The binder covers a largely nonpolar patch on a DUF1795 domain-containing protein from Polyangiaceae, where a sheet meets a helix and charged residues line the rim. The binder, a 69-residue miniprotein, lays its own helix across this surface, with a strand alongside.

Target sequence: MALYEADEVSFEVPDGYVDRSMNMFISPSQGPRGQPISVVITRDPRTEETVRDQAIRLLKDVVAALPGGKLLGQRDREVGAQPAREARLQAVQQRVPTYARQTYVGHYGTLLTITVTSPRGAAQQCDAQTERLLGSMRFKKTH

Starting binder: RRRLRLRLEVRSRSGSSREIDFDYRLSRSVRDPASLDSLARGLTAFAAGYVLLQFDDPATIRVRYQFFD

Modelled complex:
């Protein structure tokens, strides 16, 4: 059994269970015509690939599948001293043009993926919120 | 070519709900189950991200996905 802690509750998870949880957040609009920005955090097992190579492969597959999917750029970086790969993307979801920042962060055996989405016209706000979120991230030691 | 349908059921805090389908065509090179699962979860992040932007006061999102040939 291993302890799982959230803000409201903690509970024990049996050994061998894989954490597949997702976190979802929405920011308030900015100004009378502002658009909200969403954050979705997902978790996947690390493979034998480096964080860089696993992220490049996943990005290629996602962009190819997304309607109107286009990779605008990607680079290596660090997030909270963890190896990471950042990407800027656009897509057309349900006929609505969107912009997204996607950051893949390696932490032990987990690939943590932070996806921040906005309307395409709010890309600068999306970038700013992404950097604020990533700059706040502090990773826990697991030993 | 393999296809993926994501079906998101969105319930607002007011109790109203809607169901939204996202249909994708997947690269033929994605074949193993772990890679397909990771791809489905990655596409879910985009679909959920979109839903959070489009629906008033969402409370819960349920996700189901299904692969087709």
């Amino acid at each position: 059994m291993a302890l799982y802690e959230a803000d409201e509750v903690s509970f024990e998870v049996p050994d061998g269970y894989v954490d597949r949880s997702m976190n979802m957040f929405i920011s308030p609009s900015q100004g009378p015509r502002g658009q909200p920005i969403s954050v979705v955090i997902t978790r996947d097992p690390r493979t034998e690939e480096t964080v860089r190579d696993q992220a490049i492969r996943l990005l290629k597959d996602v962009v190819a599948a997304l309607p109107g999917g286009k990779l605008l750029g990607q680079r290596d970086r660090e997030v909270g001293a963890q190896p990471a790969r950042e990407a800027r993307l656009q897509a057309v979801q349900q006929r609505v043009p969107t912009y997204a920042r996607q950051t893949y962060v390696g932490h032990y055996g987990t690939l943590l993926t932070i996806t921040v989405t906005s309307p395409r016209g709010a890309a600068q706000q999306c970038d700013a919120q992404t950097e604020r979120l990533l700059g706040s991230m502090r990773f826990k030691k697991t030993h | 070519r393999r296809r993926l349908r994501l079906r998101l059921e969105v319930r607002s805090r007011s109790g109203s709900s809607r169901e939204i389908d996202f249909d994708y065509r997947l690269s033929r090179s994605v074949r193993d189950p772990a890679s397909l699962d990771s791809l489905a979860r990655g596409l879910t992040a985009f679909a959920a991200g979109y839903v959070l932007l489009q629906f008033d006061d969402p409370a819960t999102i349920r996700v189901r996905y299904q692969f087709f040939d």

All structures and changes in binding here are computed, not measured. Each design makes replacements in the baseline, the best binder so far. Replaced residues always belong to the binder, and their contact partners to the target.

## Design 1

Phe22 to Val alters a strand contact with target Gln94. On the helix, Leu52 to Phe sits against target Met24 and Ser38, and Phe46 to Met in a pocket lined by Val62, Leu66, Leu89, Ala100, Gln102 and Thr115. Predicted binding comes out weaker than the baseline's. Phe52 adds Ile26, but Val22 only grazes Gln94 and Met46 fills less of the pocket, so lost packing may be responsible.

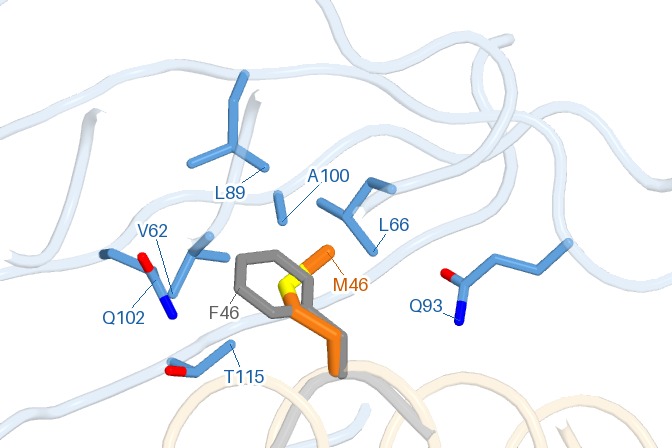
Phe46 to Met near target Leu66, Leu89 and Ala100, with the old side chain gray, the new orange and target residues blue. Each close-up shows one of several predicted models, with close polar atoms joined by dashes; the text goes by what most predictions agree on, which may be fewer bonds.

## Design 2

Ser35 to Arg changes a hydrogen-bond partner of target Arg57, Gly42 to Trp sits beside target Val62, and Phe46 to Gln is in the pocket. The variant is thought to be much less able to bind. Trp42 gains packing and Arg35 pairs with Asp61, but Arg35 also approaches the like-charged Arg57, and polar Gln46 packs only on Leu66. Either could be costly.

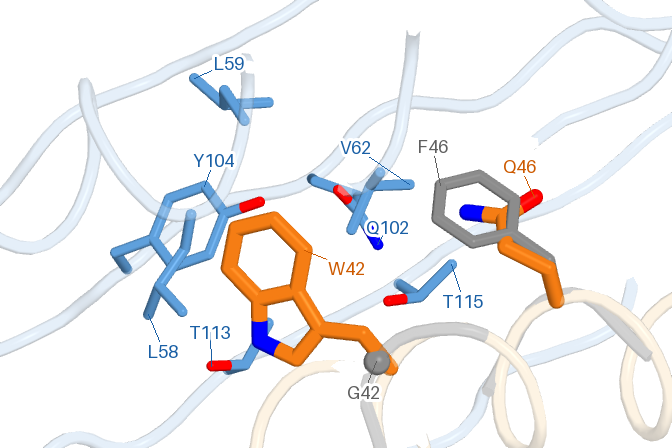
Phe46 to Gln and Gly42 to Trp near target Val62, Gln102 and Tyr104.

## Design 3

Leu26 to Trp changes a residue skimming target Ala65, Phe46 to Leu the pocket residue, and Gly49 to Gln one whose backbone bonds to target Ser38. Relative to the baseline, the modelled association weakens sharply. Gln49 adds hydrogen bonds, Trp26 has no lasting contact and Leu46 packs less widely. Burying a polar amide may cost more than its bonds repay.

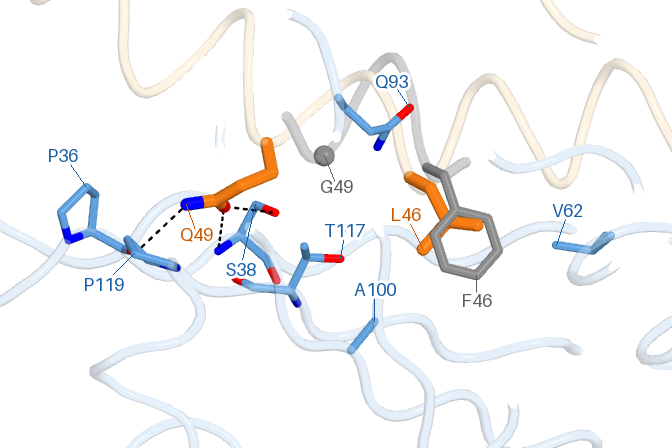
Phe46 to Leu and Gly49 to Gln near target Pro36, Ser38 and Ala100.

## Design 4

Tyr24 to Phe, against target Ala65 and Pro67, joins Phe46 to Leu in the pocket and Leu53 to Ile, against target Pro36, Ile37, Ser38, Thr117 and Ser118. Predicted binding comes out about equal to the baseline's. Phe24 keeps its contacts, and Ile53 trades Thr117 for Pro119. Leucine is tolerated at 46 here, so it probably does not explain design 3 alone.

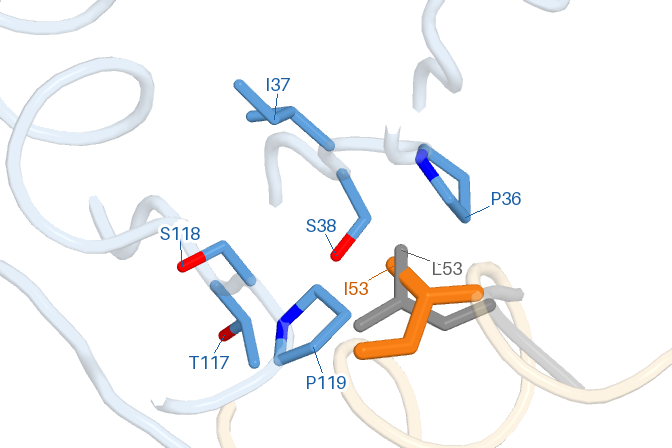
Leu53 to Ile near target Pro36, Thr117 and Pro119.

## Design 5

Arg25 to Ile lies at the edge of target Ala64 and Ala65, while Gly49 to Trp and Leu53 to Gln both adjoin target Ser38. The variant is expected to bind about as well as the baseline. Gln53 retains only Pro36, but Trp49 spreads across Val96, Thr98 and Thr117 to Pro119, perhaps making up the lost packing.

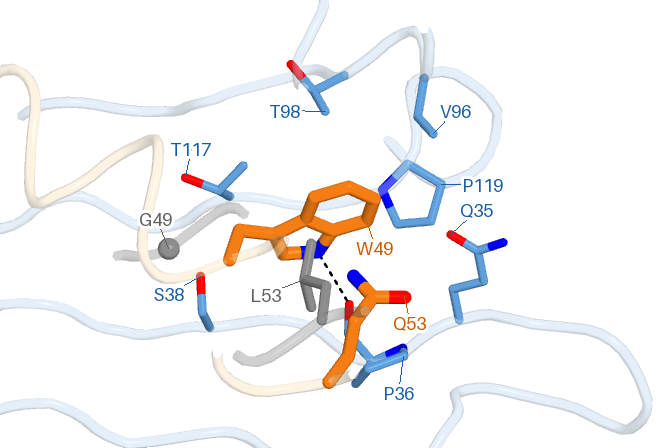
Gly49 to Trp and Leu53 to Gln near target Pro36, Val96 and Thr117.

## Design 6

Phe46 to Trp in the pocket comes with Pro58 to Val and Thr60 to Ser, both away from the interface. These replacements strengthen the predicted association, and all are carried into the new baseline. Trp46 gives up Val62 and Thr115 but packs on Ala91 and Gln93 and hydrogen-bonds to Gln102. A larger ring with a donor plausibly suits this partly polar pocket, though the distant replacements may contribute.

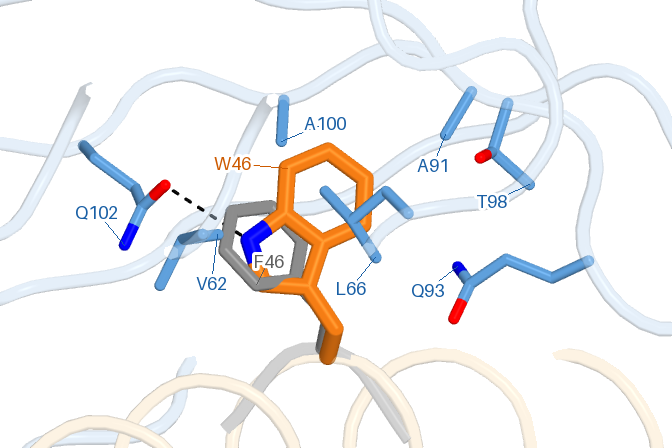
Phe46 to Trp near target Ala91, Gln93 and Gln102.

## Design 7

Ser38 to Asn changes the binder's hydrogen-bond partner for target Asp44, Ala45 to Met sits over target Val40, and Leu53 to Ile returns beside target Pro36. Computed binding comes out weaker than the baseline's. Met45 and Ile53 broaden their packing, but Asn38 touches Leu58 instead of bonding to Asp44. That lost bond, or crowding at 45, could be the cause.

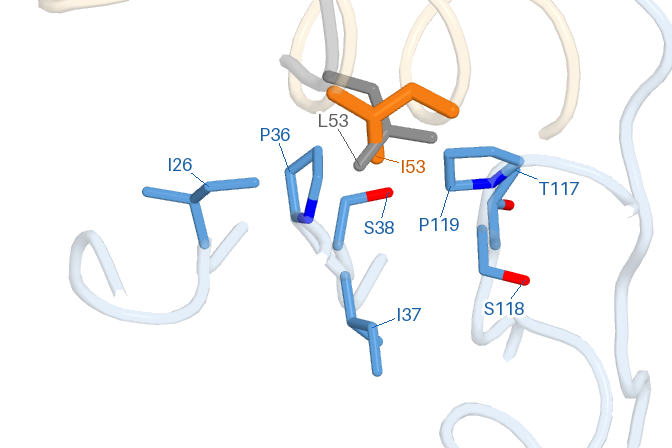
Leu53 to Ile near target Pro36, Ile37 and Pro119.

## Design 8

Phe22 to Trp faces target Gln94, Arg25 to Glu borders target Ala64 and Ala65, and Leu43 to Val rests on target Ala65 and Leu66. The variant is thought to be far less able to bind. Trp22 adds Gln93, but the shorter Val43 hardly reaches the target helix, and binder Asp21 and Trp46 lose hydrogen bonds. Together these changes probably loosen the fit.

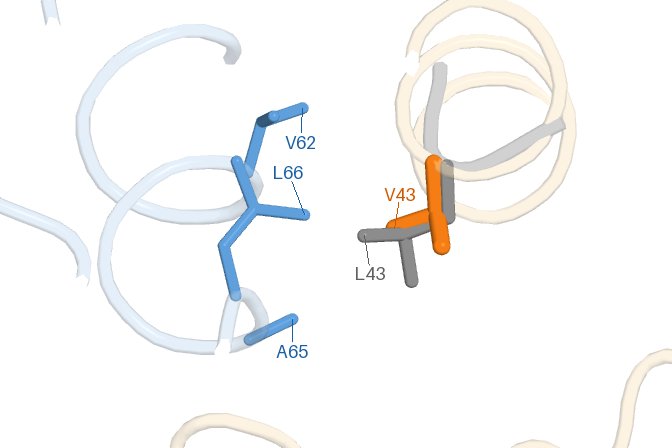
Leu43 to Val near target Val62, Ala65 and Leu66.

## Design 9

Tyr24 to Phe, against target Ala65 and Pro67, accompanies Asp37 to Glu, at a salt bridge with target Arg20, and Trp46 to Phe in the pocket. The predicted association is essentially unaltered from the baseline. Phe24 keeps its packing, Phe46 resumes its earlier contacts and Glu37 loses the bridge. Neither that bridge nor tryptophan seems essential, which cautions against crediting design 6 to Trp46 alone.

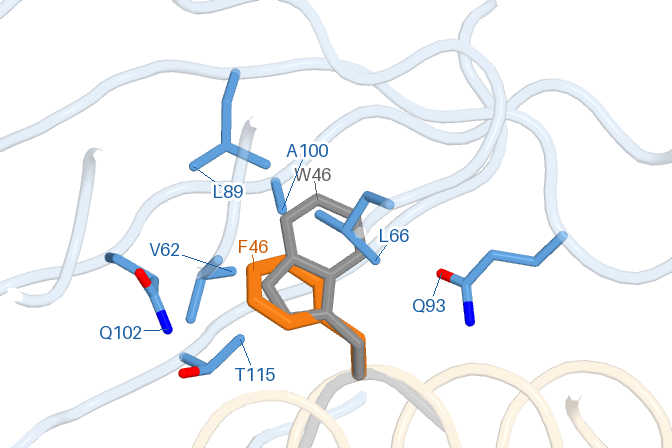
Trp46 to Phe near target Val62, Leu66 and Thr115.

## Design 10

Val30 to Ser changes a loop contact with target Asp61, alongside Trp46 to Leu in the pocket and Gly49 to Ala beside target Ser38. Predicted binding comes out much weaker than the baseline's. Ala49 adds Thr117, but Ser30 lets go and Leu46 packs only on Leu66 and Thr115. Since leucine is tolerated in design 4, the combined losses may matter.

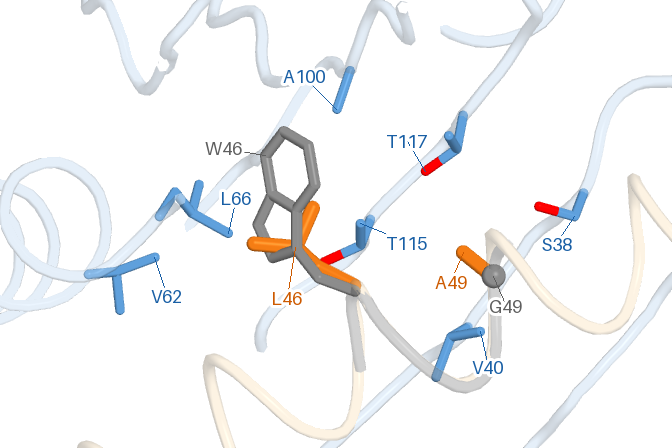
Trp46 to Leu and Gly49 to Ala near target Ser38, Leu66 and Thr117.

## Design 11

Phe22 to Leu sits against target Gln94, Ser35 to Leu near target Arg57, and Asp37 to Ile at the bridge to target Arg20. The variant is expected to bind far less well. Leu22 keeps its contact, while Leu35 and Ile37 merely brush the arginines. The bridge seems dispensable in design 9, so nonpolar groups on this charged rim may be the greater problem.

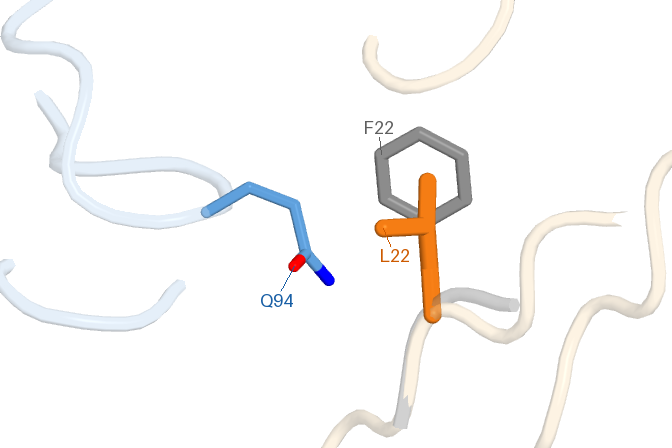
Phe22 to Leu beside target Gln94.

## Design 12

Tyr24 to Met lies on target Ala65 and Pro67. Ala48 to Trp and Gln54 to Phe change residues that graze target Met24 and Val40, and Val96, respectively. The modelled association weakens greatly relative to the baseline. Met24 of the binder keeps its partners and both rings gain packing, but binder Trp46 loses its bond to Gln102. The added bulk may disturb how the helix sits.

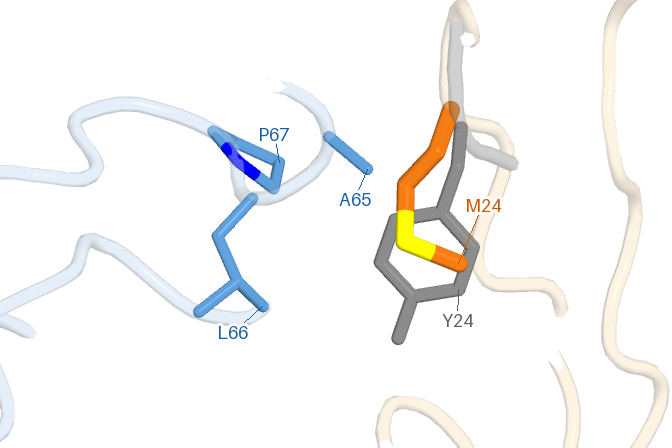
Tyr24 to Met near target Ala65, Leu66 and Pro67.

## Design 13

Phe22 to Leu, Val30 to Ile and Leu43 to Met alter contacts with target Gln94, Asp61, and Ala65 and Leu66, respectively. Predicted binding comes out weaker than the baseline's. All keep their partners and Met43 adds Val62, which hardly explains the decline. Binder Asp21 does lose its backbone bond to Gln94, as in design 8, hinting that the strand has shifted.

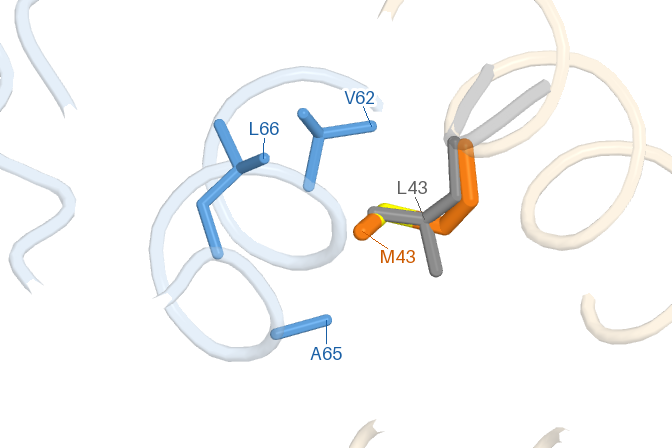
Leu43 to Met near target Val62, Ala65 and Leu66.

## Design 14

Ser27 to Met, near target Ala64, and Val30 to Leu, on target Asp61, accompany Trp46 to Asp in the pocket. The variant is thought to be far less able to bind. The prediction finds no reliable placement for it, so its contacts are unknown. Burying a charge in a mostly nonpolar pocket is the likeliest obstacle.

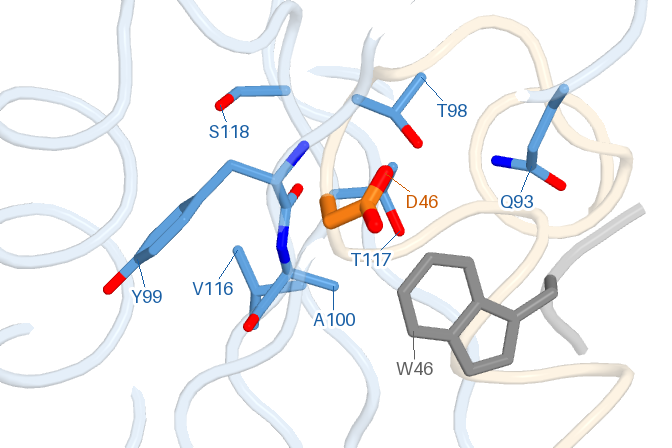
Trp46 to Asp, overlaid on the baseline's pose, near target Gln93, Thr98 and Ala100.

## Design 15

Ser27 to Met and Ser35 to Leu lie at the edges of target Ala64 and Arg57, and Thr44 to Phe rests on target Met22. Relative to the baseline, the predicted association weakens. Met27 packs on Lys60 and Ala64, Phe44 adds target Met24, and Leu35 makes only glancing contact. Binder Val30 and Arg41 lose packing, which may offset those gains.

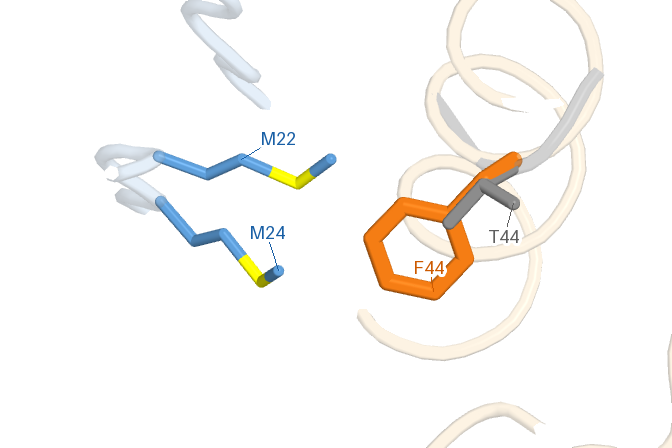
Thr44 to Phe beside target Met22 and Met24.

## Design 16

Gly42 to Gln, just touching target Val62, joins Leu53 to Ile beside target Pro36 and Tyr65 to Pro away from the interface. Predicted binding comes out stronger, and all three enter the new baseline. Gln42 packs on Val62 and hydrogen-bonds to Asp44, Gln102, Tyr104 and Thr113, while Ile53 adds Pro119. Filling a gap with a well-partnered amide is the likely benefit, although no design isolates it.

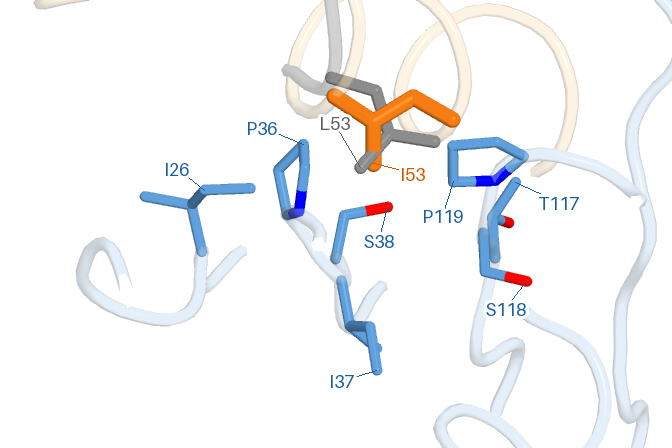
Leu53 to Ile near target Pro36, Ser118 and Pro119.

## Design 17

Arg18 to Lys, off the interface, comes with Leu39 to Ile, on target Asp61 and Val62, and Trp46 to Phe in the pocket. The variant is expected to bind about as well as the baseline, which stays. Ile39 keeps its partners, and Phe46 packs broadly without bonding to Gln102. Either aromatic residue appears adequate.

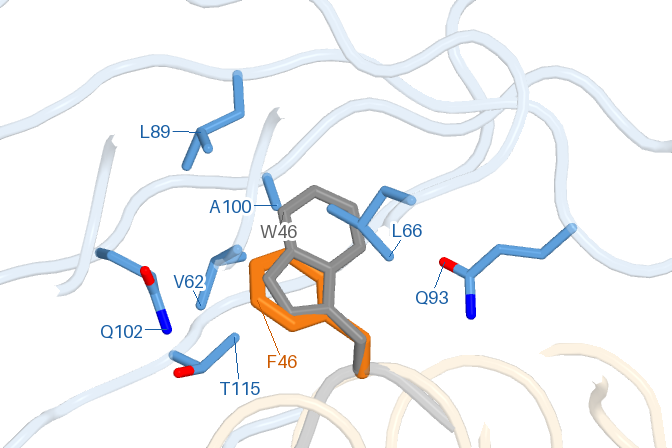
Trp46 to Phe near target Leu66, Ala100 and Gln102.

## Design 18

Leu26 to Phe borders target Ala65, Ser38 to Asp changes the binder's link to target Asp44, and Gln42 to Leu sits in the polar network around target Tyr104. The modelled association weakens sharply relative to the baseline. Phe26 still only skims the surface, and Leu42 packs but cannot hydrogen-bond. Asp38 pairs with Arg20 yet approaches Asp44, so repulsion probably compounds the lost bonds.

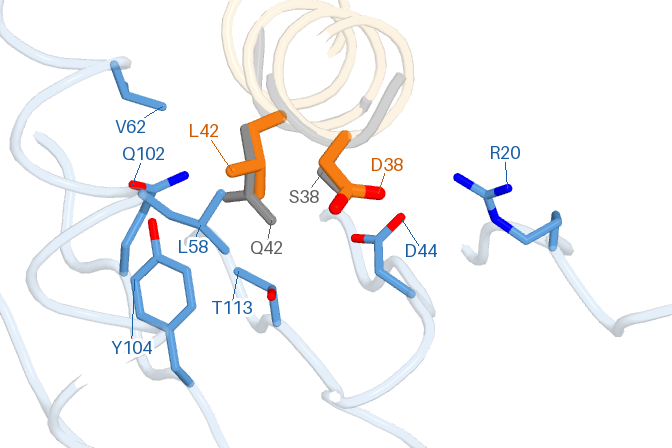
Gln42 to Leu and Ser38 to Asp near target Arg20, Asp44 and Tyr104.

## What the predictions favor

Design 16 is the best overall, with a confidently modelled interface and stronger predicted binding than the start. It carries Gln42, Trp46, Ile53, Val58, Ser60 and Pro65.

Final binder: RRRLRLRLEVRSRSGSSREIDFDYRLSRSVRDPASLDSLARQLTAWAAGYVLIQFDDVASIRVRPQFFD

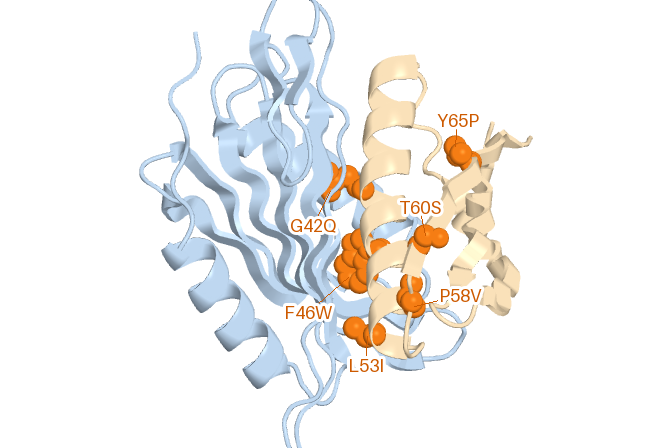
The final complex, with the target pale blue, the binder pale orange and side chains that differ from the start as orange spheres.

The predictions favor a binder helix with Trp or Phe at 46 to fill the pocket, Leu at 43 against the target helix, and Leu or Ile at 39 and 53. Its polar positions should match their surroundings: Gln42 among the target's hydrogen-bonding groups, and Ser38 and Arg41 facing target Asp44. Alongside, the favored binders keep Phe22 on target Gln94, an aromatic residue at 24 and Val30.

Because replacements come in groups, the warnings are inferences. The predictions disfavor polar or charged residues at 46, shortening 43, like charges brought together, and nonpolar residues at 35 and 37 on the charged rim. Extra bulk often adds contacts without improving predicted binding, so a side chain is better chosen for the space and chemistry it meets.